Designing a minibinder against a Fusobacterium mRNA interferase

The target is an mRNA interferase from Fusobacterium, a type of enzyme that cuts messenger RNA. The binding site spans helices, strands and loops, with hydrophobic side chains lying among charged ones. The binder is a helical protein of 83 residues. All structures and binding outcomes here come from computer prediction, with none measured in the laboratory.

Target sequence: MVERGDIIIINFDPIKRHEQVGKRPVLVISNEKFYKIFKLAVILPITNNTKDFPFHVLLDNRTNIKGAILCEYLKTVDLEERKYNKVEELPEDLLEEVLEKVSLIFQ

Starting binder: MSEEEIKELRKILKKIVRIDEDEGISEEELAEYLAKLYPKYGDAARKIARKAAKMADRVSKSSIVAFVTLKAASYALEELEEE

Structure prediction before any mutation:
Amino acid sequence: MVERGDIIIINFDPIKRHEQVGKRPVLVISNEKFYKIFKLAVILPITNNTKDFPFHVLLDNRTNIKGAILCEYLKTVDLEERKYNKVEELPEDLLEEVLEKVSLIFQ
Amino acid sequence: MSEEEIKELRKILKKIVRIDEDEGISEEELAEYLAKLYPKYGDAARKIARKAAKMADRVSKSSIVAFVTLKAASYALEELEEE
Repeated sequence: MVERGDIIIINFDPIKRHEQVGKRPVLVISNEKFYKIFKLAVILPITNNTKDFPFHVLLDNRTNIKGAILCEYLKTVDLEERKYNKVEELPEDLLEEVLEKVSLIFQ
Repeated sequence: MSEEEIKELRKILKKIVRIDEDEGISEEELAEYLAKLYPKYGDAARKIARKAAKMADRVSKSSIVAFVTLKAASYALEELEEE
């Protein structure tokens, strides 16, 4: 079960993907109903690259996961086919900033 | 939306996601799967396709796929609001 604002660790399959392999932190931005009905989630990657960029949101000391949320790299993942673990929740102010930046992409 | 319509939509969305995860879905392939929505969703499917085309120059392909999956699901359920 995932909901909007969850920071989770997803294990990406290294053999069949163009993506970086292994366990990666991501932010869930899709809501719980989307997950319940489709078993899909829309995520944003979290990276150690903390360069100041308009669509990046920097994590601060309120989270254990460090780095930046890349709001321009939305991805839908099938969570029925992947192992994942929830590790924490993004503070509400940062989540609002993320959703605002994502909404600009959908304009 | 009926239970059968939701099940069919789930199949389409999961196929799109699976193809994109495996190889990266092409714009042509994405359009083919969206076309399967037109008989049932009409204008909504058209609006999604037009917006996806406008985004193509501004965002990564994975973001276009995410937009399509979010909007198709949101429209079908009327309870998934995009922010």

Each mutant carries one or two edits to the binder and is compared with the running best, initially the starting design. Edits carry forward only when they improve on it.

What does p.Glu79Lys, a charge reversal in the binder's fourth helix, do? Prediction: binding is about unchanged. Glu79 forms a salt bridge with target Lys33, whereas lysine finds no steady partner. Elsewhere, binder Glu21 and Asp22 pick up target Lys16. The original bridge seems dispensable.

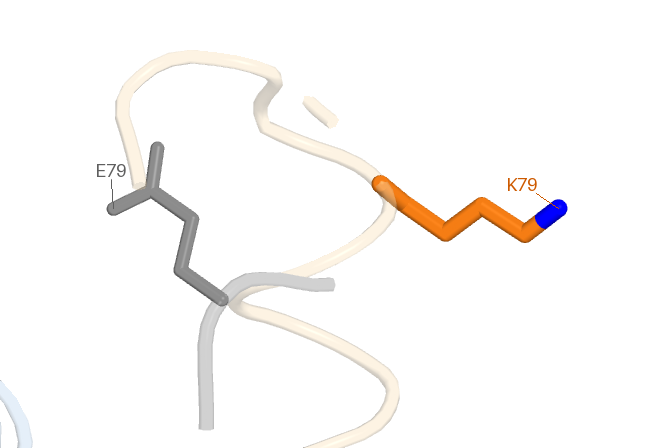
The site of p.Glu79Lys, with the old side chain gray and the new one orange; target residues, blue in these close-ups, are too distant to appear. Dashes in these pictures mark polar contacts in a single prediction; some don't hold up in repeat predictions, and the text doesn't count them.

How does p.Ser63Met, in the same helix, fare? Prediction: the edit is harmless but brings no gain. Ser63 hydrogen-bonds to the backbone of target Glu72 and Leu74. Methionine instead rests against both and reaches target Ile105, so new packing may offset the lost polar bonds.

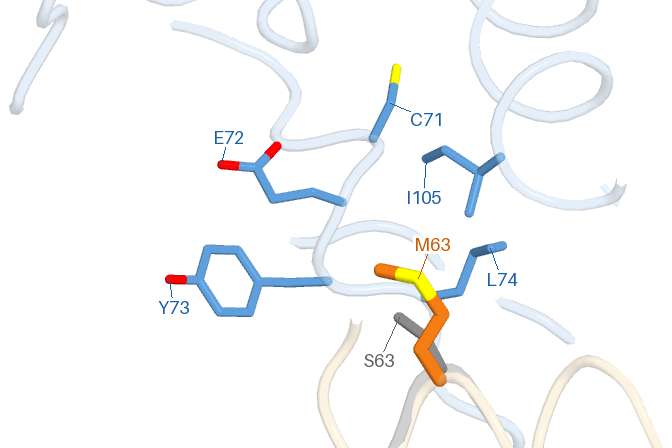
The p.Ser63Met edit with target Glu72, Leu74 and Ile105.

What follows from p.Ala66Glu, one turn further along? Prediction: it is expected to reduce affinity sharply. Ala66 sits against target Leu74 and Lys75, and with glutamate the model cannot place the binder reliably. A longer, charged side chain probably does not fit where a methyl group did.

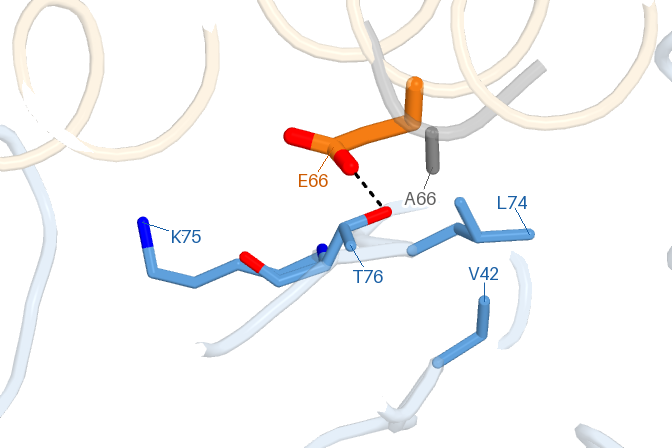
The p.Ala66Glu edit with target Val42, Leu74, Lys75 and Thr76.

What about p.Val17Lys, in the first helix? Prediction: it is predicted to weaken binding greatly. Val17 nestles against target Leu40, Thr76 and Val77, and the mutant has no dependable binding mode. Burying a charge on this largely nonpolar patch is likely to be costly.

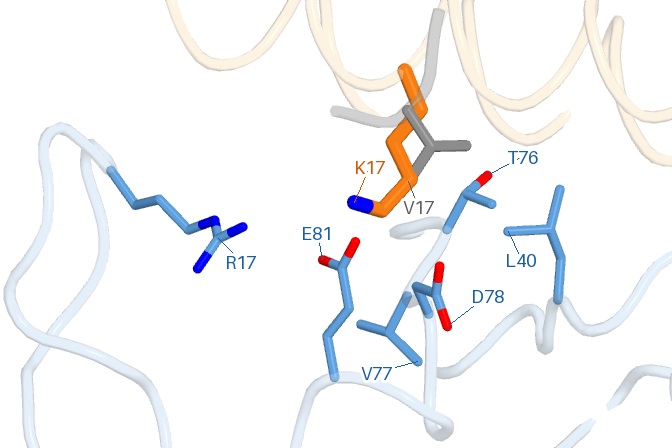
The p.Val17Lys edit with target Leu40, Thr76 and Val77.

How do p.Leu13Phe and p.Lys14Tyr, two aromatic edits in the first helix, fare together? Prediction: the pair is very harmful. Leu13 lies against target Phe38, while Lys14 forms salt bridges with target Asp78 and Glu80. The mutant's placement is uncertain. Added bulk, lost charge pairing or both could be responsible.

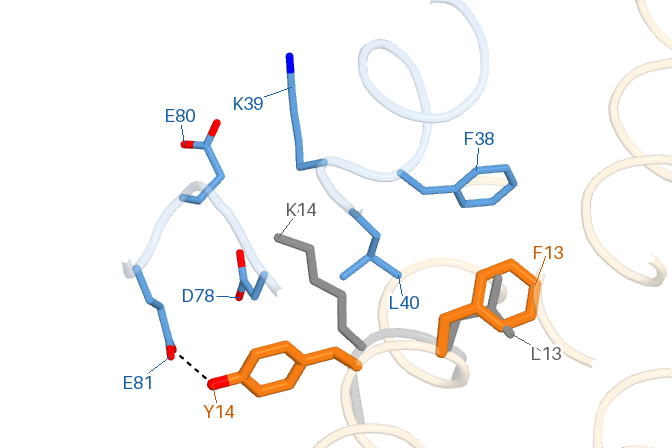
The p.Leu13Phe and p.Lys14Tyr edits with target Phe38, Asp78 and Glu80.

What happens with p.Ile6Phe and p.Leu9Ala, earlier in that helix? Prediction: affinity is expected to fall steeply. Ile6 only grazes target Ile37 and Phe38, while Leu9 presses on Phe38. No convincing complex emerges. The ring may crowd this hydrophobic patch or the alanine may leave a gap, but their effects cannot be separated.

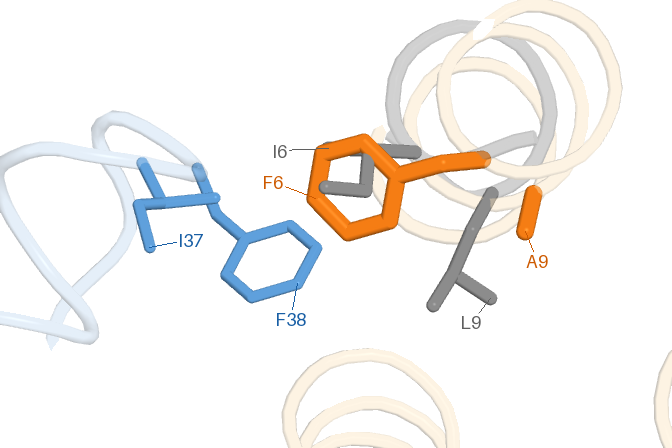
The p.Ile6Phe and p.Leu9Ala edits with target Ile37 and Phe38.

What comes of pairing p.Met55Leu, in the third helix, with p.Ser63Gln? Prediction: binding stays much the same. Leucine covers target Phe106 as methionine does. Glutamine keeps the hydrogen bond to the backbone of target Glu72 and leans on Leu74 instead of bonding to it. Both replacements seem to preserve enough of the old chemistry.

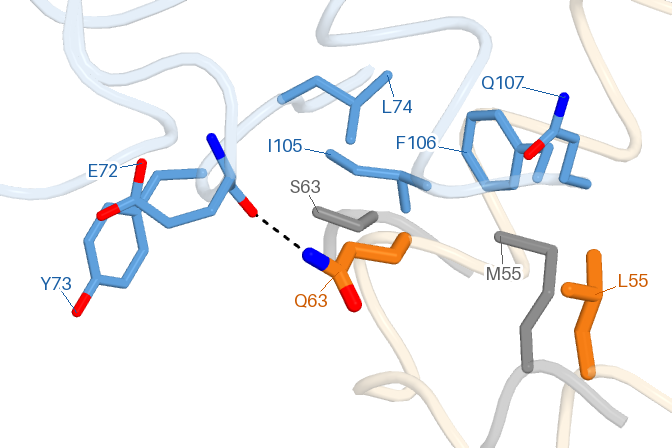
The p.Met55Leu and p.Ser63Gln edits with target Glu72, Leu74 and Phe106.

What is the effect of p.Glu82Thr, in the binder's tail? Prediction: the edit is neutral. Neither side chain makes lasting contact with the target, which probably explains why the exchange matters so little.

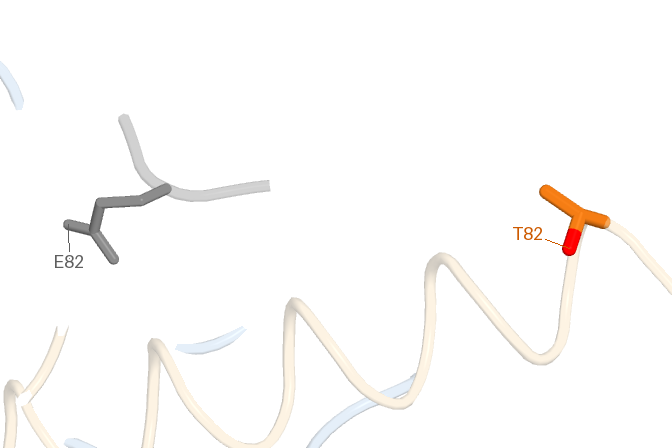
The site of p.Glu82Thr, with no target residue near enough to draw.

How does a positive charge, p.Ala66Arg, fare in the fourth helix? Prediction: it is predicted to weaken binding severely. Alanine's fit against target Leu74 and Lys75 gives way to an unreliable placement. Since both charges do badly here, size or charge burial is a likelier cause than sign.

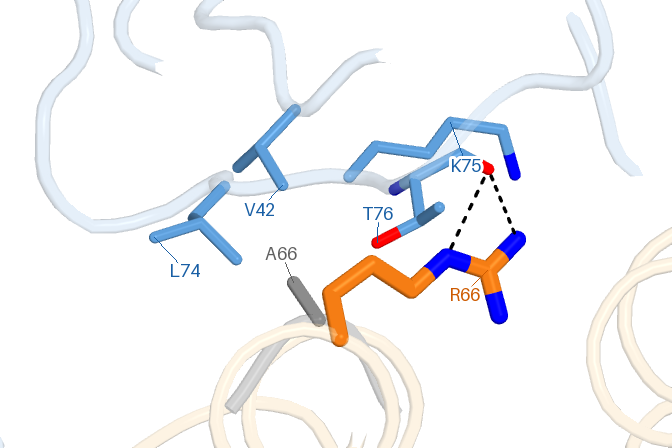
The p.Ala66Arg edit with target Val42, Leu74, Lys75 and Thr76.

What do the charge-preserving edits p.Lys14Arg and p.Glu21Asp do? Prediction: affinity is expected to hold steady. Arginine retains the salt bridges to target Asp78 and Glu80. Aspartate loses glutamate's hydrogen bond to the backbone of target Asp78, but keeps the bridge to Arg82 and adds one to Lys75. Charge may matter more than exact shape at these positions.

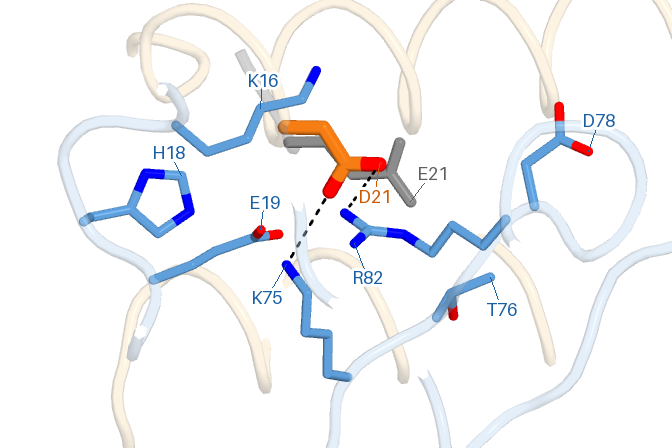
The p.Glu21Asp edit with target Lys16, Lys75, Asp78 and Arg82.

What about the uncharged edit p.Ala66Val? Prediction: it is harmful, though less so than the charged replacements. Where alanine tucks against target Leu74 and Lys75, valine again leaves the binding mode in doubt. Even a small branched side chain appears to need more room than exists.

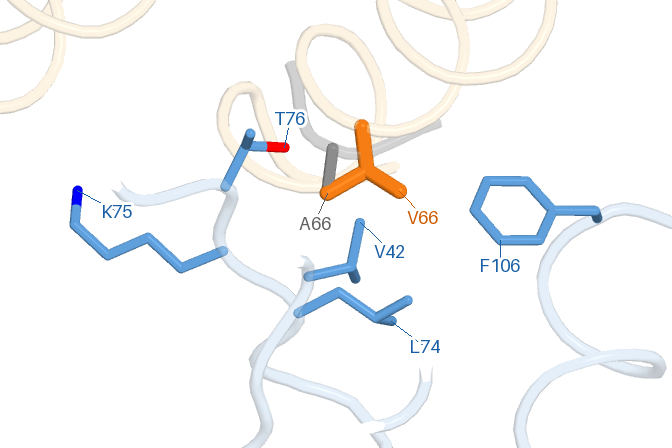
The p.Ala66Val edit with target Val42, Leu74, Lys75 and Thr76.

How does p.Leu13Phe fare alongside p.Ser62His, in the fourth helix? Prediction: the pair is expected to reduce affinity. Phenylalanine still meets target Phe38, but histidine loses serine's hydrogen bond to the backbone of target Leu74 and only brushes that strand. Binder Arg18 also loses its bridge to target Glu81. Both mutants containing Phe13 do worse, yet neither tests it alone.

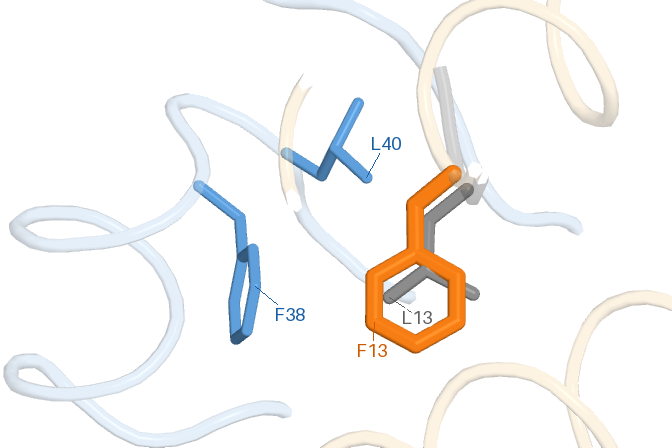
The p.Leu13Phe edit with target Phe38 and Leu40.

What happens when p.Ala73Gly joins p.Glu79Leu in the fourth helix? Prediction: the pair is predicted to strengthen binding, and this mutant becomes the running best. Glycine gives up most of alanine's contact with target Phe34 and Phe38, and leucine drops the bridge to target Lys33. However, binder Leu70 and Leu77 now pack against Phe34. Removing a methyl group may let the helix settle closer, though neither edit is tested alone.

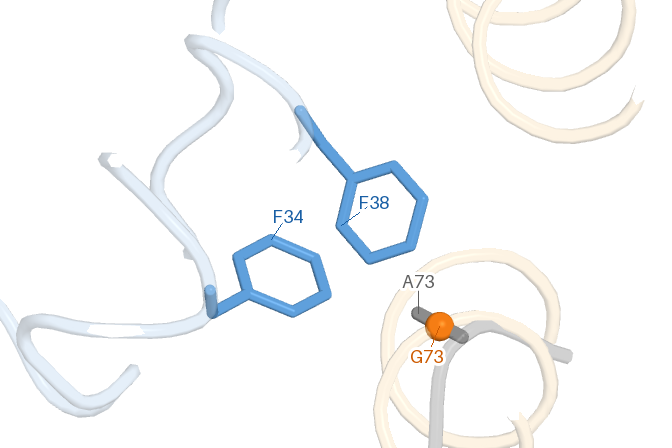
The p.Ala73Gly edit with target Phe34 and Phe38.

On this new background, what do p.Ser63Trp and p.Glu81Gln do? Prediction: they weaken binding. Tryptophan reaches target Leu74, Ile105 and Phe106 but loses serine's bond to the backbone of Glu72. Glutamine gives up the salt bridge that binder Glu81 now makes with target Lys33. Either loss, or the bulky ring, could outweigh the added packing.

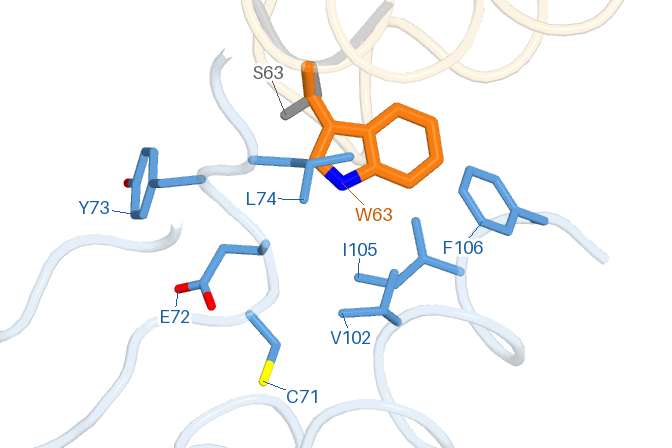
The p.Ser63Trp edit with target Glu72, Leu74, Ile105 and Phe106.

How do two polar edits in the fourth helix, p.Ala66Ser and p.Leu77Gln, fare? Prediction: together they are harmful. Serine fits and adds hydrogen bonds to target Lys75 and Thr76. Glutamine keeps leucine's contact with target Lys33 but loses Phe34, Ile37 and Phe38, while binder Leu70 lets go of Phe34 and Phe106. Lost hydrophobic packing is a plausible cause, although serine may share the blame.

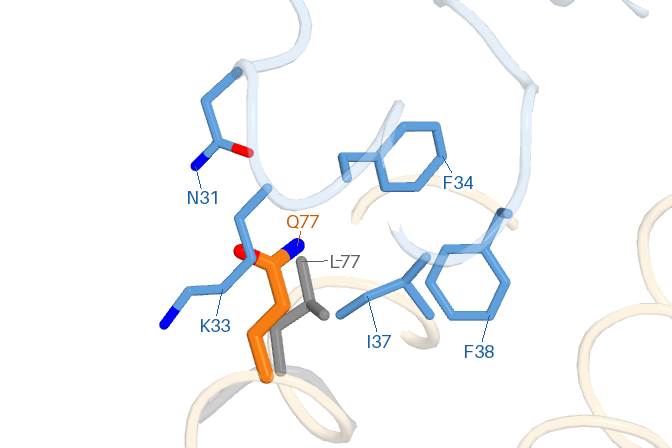
The p.Leu77Gln edit with target Lys33, Phe34, Ile37 and Phe38.

What results from p.Arg10Lys, in the first helix? Prediction: binding is essentially unaffected. Lysine lies along target Phe38 as arginine does, but lacks its hydrogen bond to the backbone of target Ile37. That bond apparently adds little.

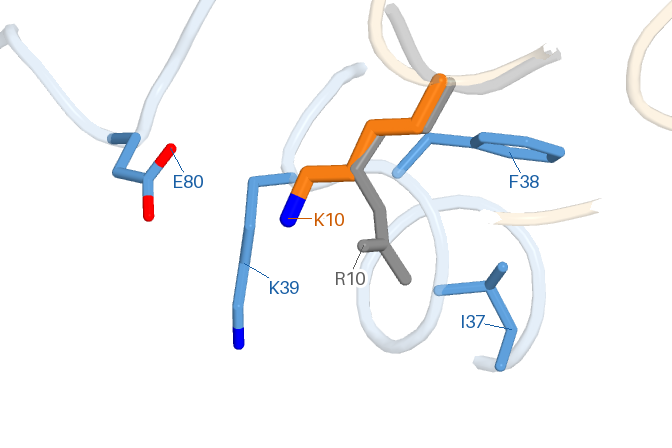
The p.Arg10Lys edit with target Ile37, Phe38, Lys39 and Glu80.

What does p.Val59Arg do in the loop before the fourth helix? Prediction: it is expected to enhance affinity, and the mutant becomes the running best. Valine hardly reaches target Ile105. Arginine packs against it and hydrogen-bonds to the backbone of target Leu104 and Ile105, while binder Arg58 gives up its own bond to Ile105. Free carbonyl groups at the end of a helix plausibly suit this long, positive side chain.

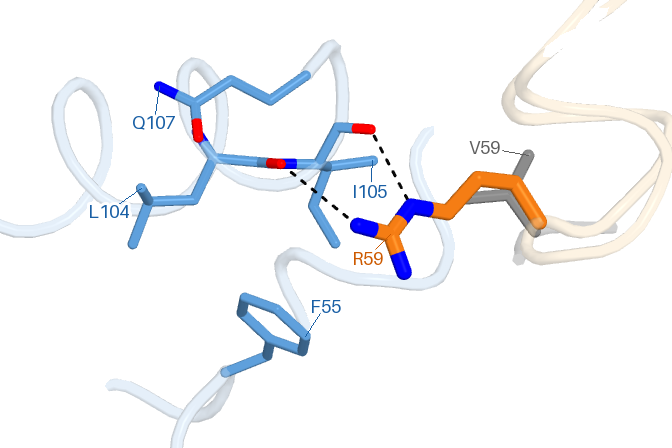
The p.Val59Arg edit with target Leu104, Ile105 and Gln107.

The best design overall carries p.Val59Arg, p.Ala73Gly and p.Glu79Leu. It is predicted to bind far more strongly than the starting design, with a confidently modelled interface.

Final binder: MSEEEIKELRKILKKIVRIDEDEGISEEELAEYLAKLYPKYGDAARKIARKAAKMADRRSKSSIVAFVTLKAGSYALELLEEE

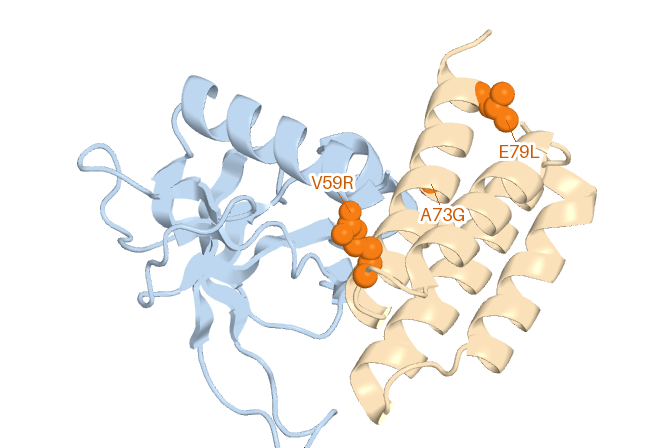
The final complex, with the target pale blue, the binder pale orange and the side chains that differ from the start as orange spheres.

For this target, the predictions favor a hydrophobic center. Binder Leu9, Leu13 and Leu77 cover target Phe38, with Leu77 also reaching Phe34 and Ile37. Binder Val17 rests on target Leu40, Thr76 and Val77, while Met55, Phe67 and Leu70 gather around target Phe106. Binder position 66 needs a very small side chain, with alanine the best supported, and glycine at 73 is favored in combination with leucine at 79.

Around that center, the predictions favor arginine at binder position 59 to bond with the target's last helix, a positive residue at 14 facing target Asp78 and Glu80, and an acidic one at 21 facing target Arg82. Binder position 63 accepts serine, methionine or glutamine. They argue against lysine at 17 and against valine or long charged residues at 66. With less certainty, because these edits came in pairs, they also discourage aromatic rings at 6, 13, 14, 62 and 63, alanine at 9, and glutamine at 77 or 81.